# Nanobody variants against elongation factor 1-beta

The target is elongation factor 1-beta from Methanococcus aeolicus.

Target sequence: MGIVMVKLKVMPVSPEVNKDELSAKIKETVESMDIICRNIEVEPLAFGLYAVFPLIEMEEKEGGTEPVEEALANLDDVESVESVEVSLV

Starting nanobody, numbered sequentially along the chain: DVQLVESGGGLVQPGGSLRLSCAASGFTISEYLSGWFRQAPGKEREFIGAIFPKSGRPYYEVSEKGRFTISRDNSKNTLYLQMNSLRPEDTAVYYCAAADVEGSYAGDLYWGQGTLVTVSS

All structures and binding effects described here are predicted by computation, and none has been measured.

## 1. A98D

A98D scores slightly below the starting design, which remains the template. Both the alanine and the aspartate at this CDR3 position only graze target F47. The contacts do not explain the small loss, though an unpaired charge near a hydrophobic ring may be unfavorable.

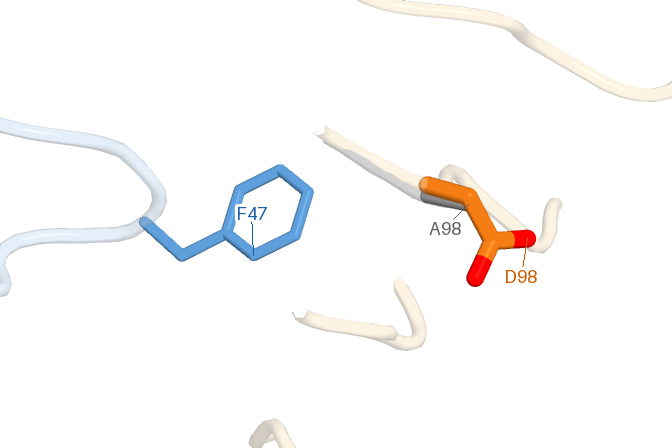
A98D beside target F47, with the old side chain in gray, the new one in orange and the target in blue. Only one of the repeated predictions is pictured each time, with dashes for its possible hydrogen bonds; the text goes by what most predictions agree on, which may be fewer bonds.

## 2. A99V

A99V gives a better predicted binder and becomes the template. This CDR3 residue rests against target F47 before and after, and valine's two extra methyl groups probably fill the space beside the ring more fully. Binder Y59 also gains contact with target S14.

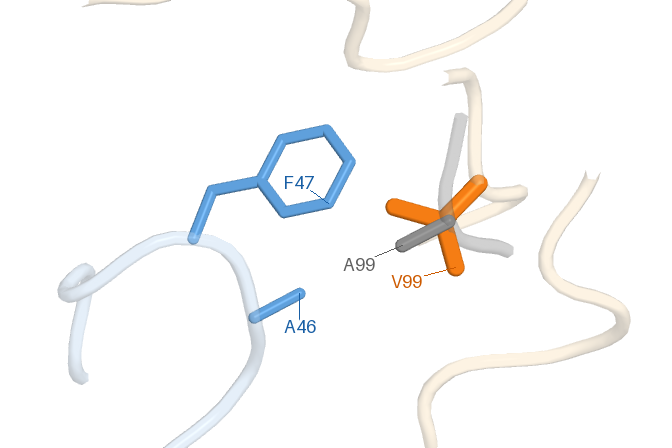
A99V with target A46 and F47.

## 3. E102S

E102S scores about level with the template and is not kept. Neither side chain at this CDR3 position does more than brush target K9 and E82, so the charge appears to contribute little. Binder V99 and S104 pick up target A46 and F53, respectively, while binder Y59 leaves target S14 and binder G103 loses a backbone hydrogen bond to target E82.

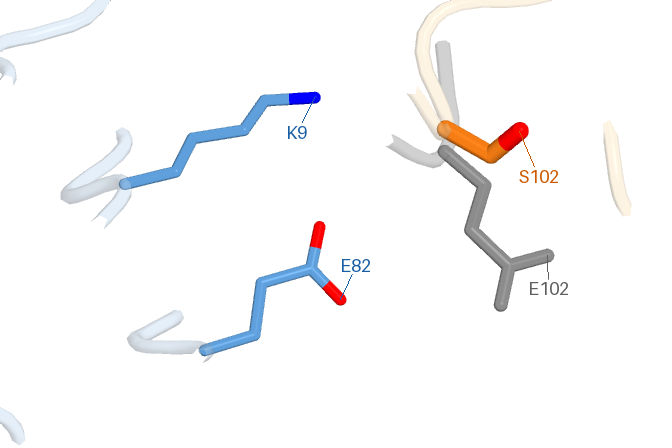
E102S with target K9 and E82.

## 4. F52R and V101D

F52R with V101D is a far poorer predicted binder, so the template stands. In CDR2, F52 lies against target M11, V13, L49 and E79. Arginine hydrogen-bonds to the backbone of target P12 and V13 but retains only the packing on E79. In CDR3, aspartate forms a salt bridge with target K9, replacing valine's backbone bond to that lysine and its packing on target M11 and L45.

Binder G103 also trades its bonds to target K9 and E82 for one to the A46 backbone, and binder E102 ends up near the like charge of target E79. The new polar contacts seem a poor exchange for nonpolar packing and the original backbone bonds, although the two mutations cannot be judged separately.

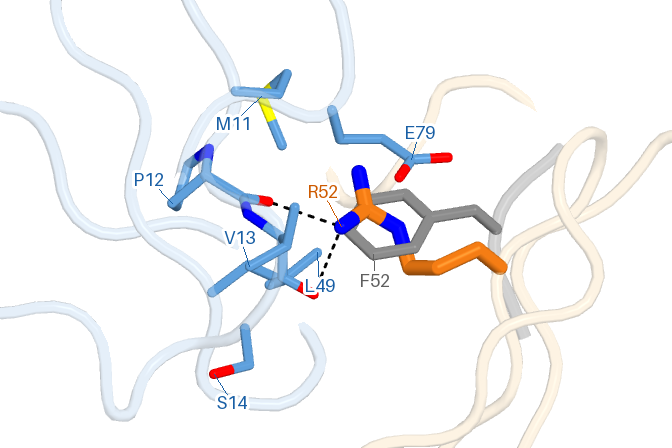
F52R among target M11, P12, V13, S14, L49 and E79.

## 5. K54G and S104E

Together, K54G and S104E are superior by the score, and both carry forward. Position 54 in CDR2 has no lasting target contact in either form. In CDR3, S104 hardly reaches the target, whereas the longer glutamate lies against target K7, F53 and V84 and forms a salt bridge with K7. That is the likelier source of the gain, despite the nearby negative charge of target E85, but a contribution from the glycine cannot be excluded.

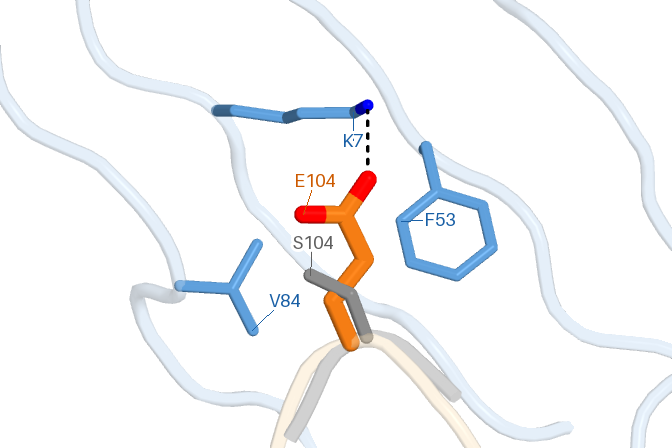
S104E with target K7, F53 and V84.

## 6. E102S

On the updated template, E102S again leaves the score essentially unchanged and is not adopted. The residue stays at the fringe of target K9 and E82, and binder A97 loses contact with target F47. In both backgrounds, this glutamate looks dispensable.

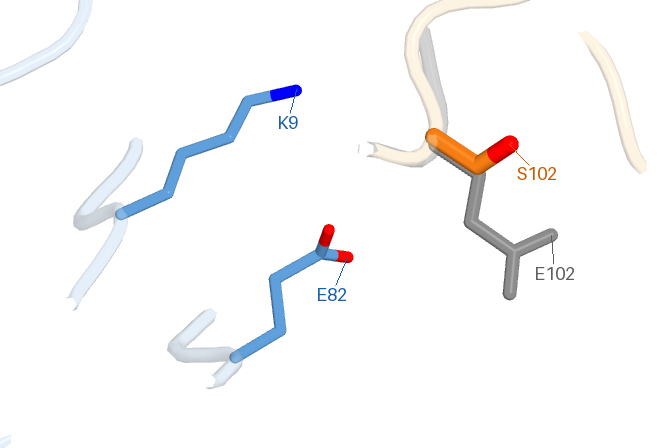
E102S beside target K9 and E82.

## 7. S34A, V101I and L109T

The variant with S34A, V101I and L109T scores slightly above the template and replaces it. Residue 34 in CDR1 still only skims target F47, while T109 in CDR3 meets that ring as leucine does. I101 keeps the backbone bond to target K9 and the packing on target L45, but both it and binder F52 lose target M11. No added contact accounts for the small gain, and no single mutation can take the credit.

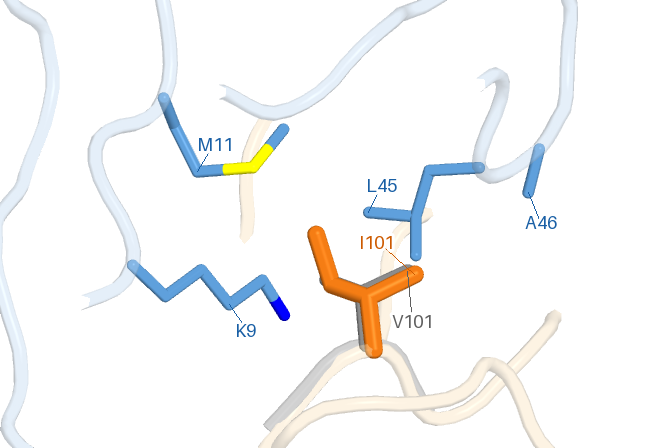
V101I with target K9, M11, L45 and A46.

## 8. G103K and E104Y

G103K with E104Y is inferior by the score and is set aside. The backbone of binder G103 bonds to target K9 and E82, and lysine keeps only the K9 bond. Tyrosine at 104 still covers target K7 and F53 and adds a hydrogen bond to target E41, but gives up the V84 contact and the K7 salt bridge. The cost could come from losing the charge pair, glycine's backbone freedom, or both.

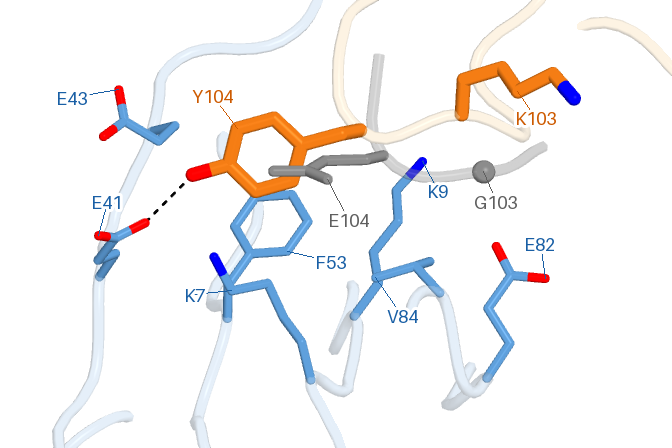
E104Y and G103K with target K7, K9, E41, E43, F53, E82 and V84.

## 9. R57V

R57V makes a poorer predicted binder, and the template keeps its arginine. R57 in CDR2 leans on target V13 and forms a salt bridge with target E79, which the short, neutral valine scarcely reaches. Elsewhere, target E16 exchanges packing with binder V62 for a salt bridge with binder K65. As a lone mutation, this is good evidence for arginine here, probably because of its reach and charge.

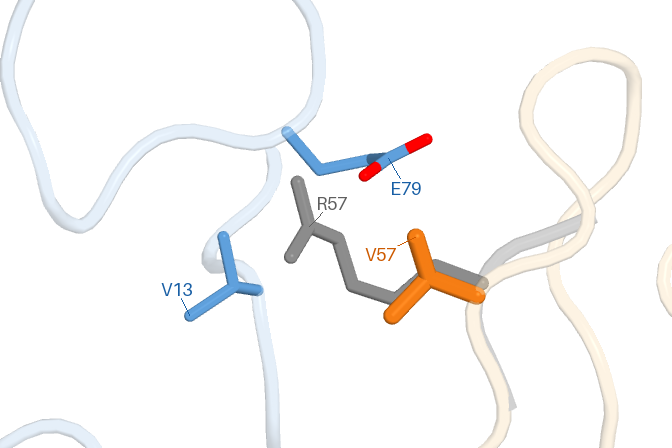
R57V with target V13 and E79.

## 10. S55K

S55K scores about the same as the template and is not carried forward. The CDR2 serine hydrogen-bonds to target E79, whereas lysine finds no steady partner despite its complementary charge. Binder F52 gains packing on target M11, and binder R57 on target E79. Either the serine's bond is worth little or these contacts make up for it.

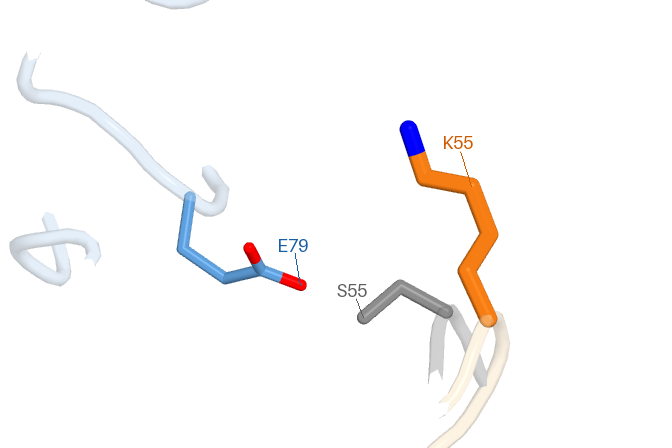
S55K beside target E79.

## 11. V99Y and I101A

Combining V99Y and I101A gives a variant that scores far below the template, and neither is kept. Tyrosine touches target A46 as well as F47. Alanine preserves the backbone bond to target K9 but contacts M11 in place of L45. Binder L33 also loses target A46 and L49, and binder E104 loses target F53. A bulky ring at 99 may displace its neighbors while alanine leaves target L45 less covered, but this variant cannot separate those effects.

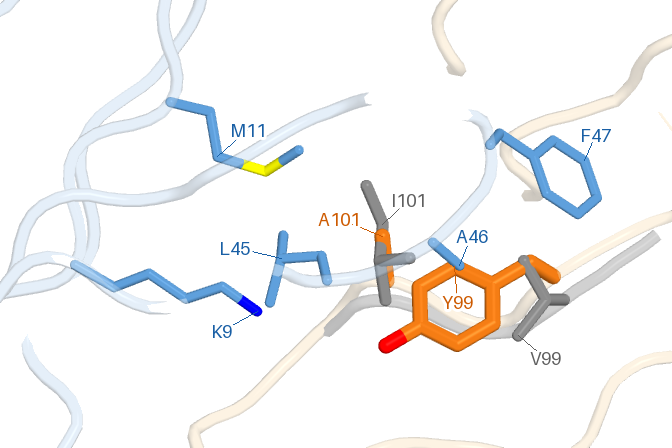
I101A and V99Y with target K9, M11, L45, A46 and F47.

## 12. F52H

With F52H, predicted binding is about equal, and the template is unchanged. Histidine keeps phenylalanine's contacts with target L49 and E79 and replaces packing on target V13 with a hydrogen bond to its backbone. Binder A50 gains contact with target F47, and binder K65 pairs with target E16. A flat ring of either kind seems to suit this site.

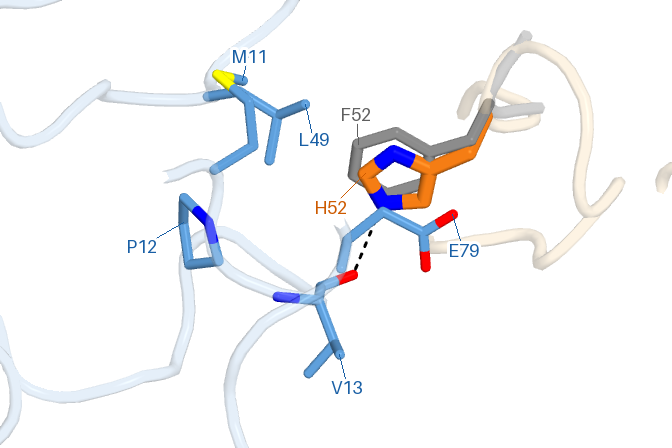
F52H among target M11, P12, V13, L49 and E79.

## 13. Y105W and T109F

Y105W plus T109F is slightly inferior by the score and is not retained. Residue 105 in CDR3 stays on the margin of target L45 even as tryptophan. Phenylalanine at 109 adds target A46 to the existing F47 contact, but binder A106 comes away from target L45. The extra aromatic bulk appears to redistribute the packing without improving it.

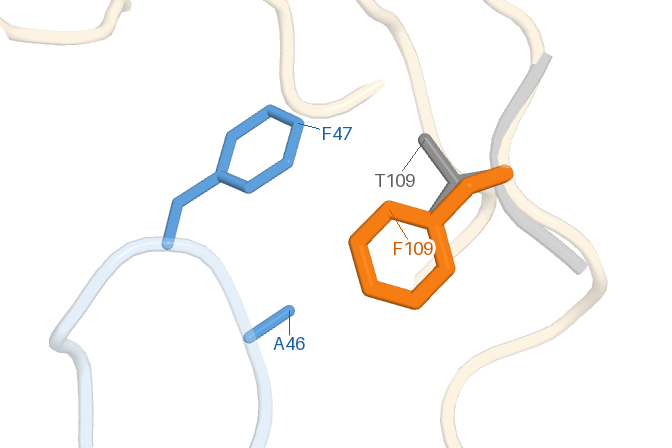
T109F with target A46 and F47.

## 14. G103Y and E104I

G103Y and E104I yield a poorer predicted binder, leaving the template in place. Tyrosine at 103, like lysine, keeps the backbone bond to target K9 and loses the one to E82. Isoleucine at 104 sits against target F53, V84 and E85, removing the like-charge pairing with E85 but also the salt bridge with target K7. Any relief from repulsion seems too small to cover the combined losses.

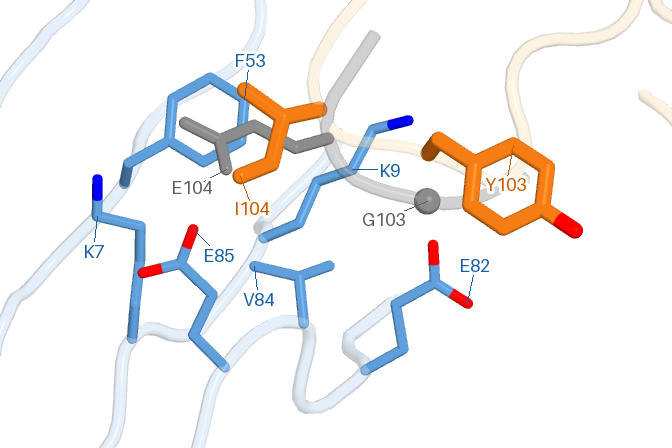
E104I and G103Y with target K7, K9, F53, E82, V84 and E85.

## 15. F52H, P58T and D108P

The combination of F52H, P58T and D108P roughly ties with the template and is not adopted. Histidine again bonds to the backbone of target V13 while resting on target L49 and E79. Positions 58 in CDR2 and 108 in CDR3 have no persistent target contact before or after, which fits an outcome matching that of F52H alone.

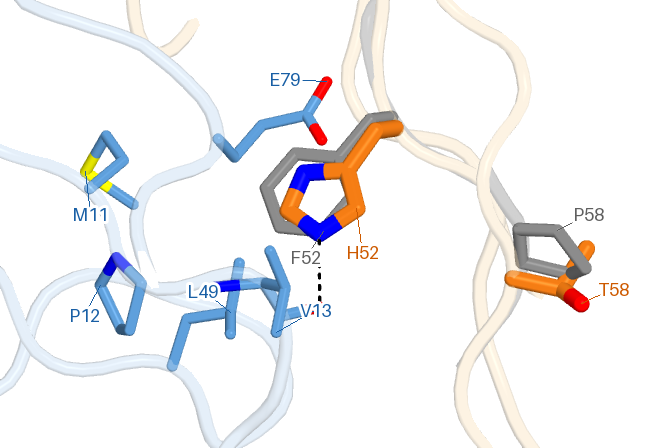
F52H and P58T with target M11, P12, V13, L49 and E79.

## 16. S55D, I101V and E102Y

S55D, I101V and E102Y together score below the template and are dropped. Aspartate replaces serine's hydrogen bond to target E79 with a negative charge close to that glutamate. V101 holds target K9 and L45 and regains M11, while Y102 remains peripheral to target K9 and E82. Binder L33 and Y59 both lose target L49, and binder E104 loses target F53. Since S55K sheds the same hydrogen bond at no evident cost, repulsion is a plausible cause, though it is not isolated here.

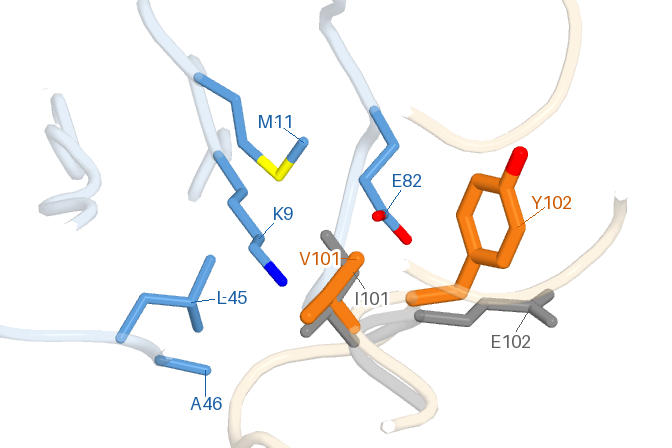
I101V and E102Y with target K9, M11, L45, A46 and E82.

## 17. A34K, A98W and E104V

A34K, A98W and E104V produce a poorer predicted binder, so the template stays. The larger residues at 34 and 98 still make only glancing contact with target F47. Valine at 104 retains target F53 and V84 but loses K7, and binder G103 loses its bond to target E82. Every variant that replaces E104 scores lower, which points to the salt bridge, although each also carries other mutations and loses that E82 bond.

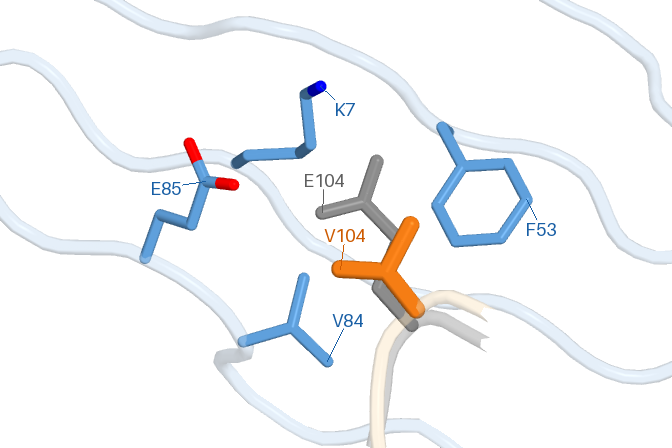
E104V with target K7, F53, V84 and E85.

## The final design and what the target favors

The best design is variant 7, which carries S34A, K54G, A99V, V101I, S104E and L109T. It is a far better predicted binder than the start, and its interface is modelled with confidence.

Final sequence: DVQLVESGGGLVQPGGSLRLSCAASGFTISEYLAGWFRQAPGKEREFIGAIFPGSGRPYYEVSEKGRFTISRDNSKNTLYLQMNSLRPEDTAVYYCAAVDIEGEYAGDTYWGQGTLVTVSS

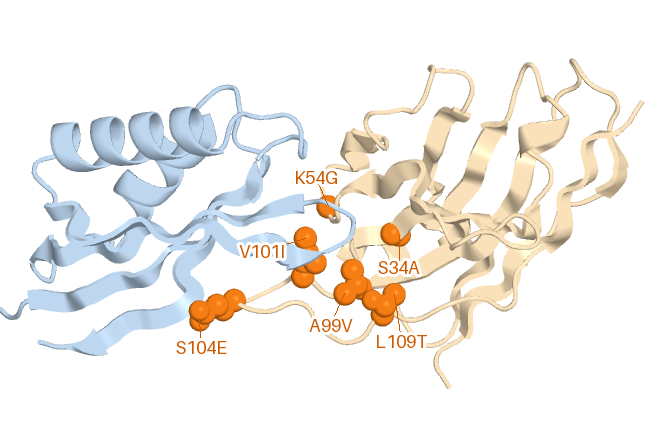
The final complex, with the target in pale blue, the binder in pale orange and the side chains that differ from the start as orange spheres.

The predictions favor a largely hydrophobic cradle around target F47, formed by binder L33, A97, V99 and T109 with the nanobody's own framework F37 and F47. Valine is preferred to alanine at 99. Nearby, isoleucine or valine at binder 101 covers target L45 while its backbone bonds to target K9. The highest-scoring designs also have glycine at 103, bonding to target K9 and E82, and glutamate at 104, pairing with target K7 across F53 and V84.

In CDR2, the predictions favor arginine at 57 opposite target E79 and a ring, phenylalanine or histidine, at 52 against target L49. Binder Y59 contacts target P15, L49 and the F47 backbone, but no variant tests it. Binder positions 58, 102 and 108 tolerate some change.

Single mutations argue against valine at 57 and, mildly, aspartate at 98. Combined mutations suggest, with less certainty about each, avoiding arginine at 52, aspartate at 55, tyrosine at 99, alanine or aspartate at 101, large side chains at 103 and uncharged ones at 104.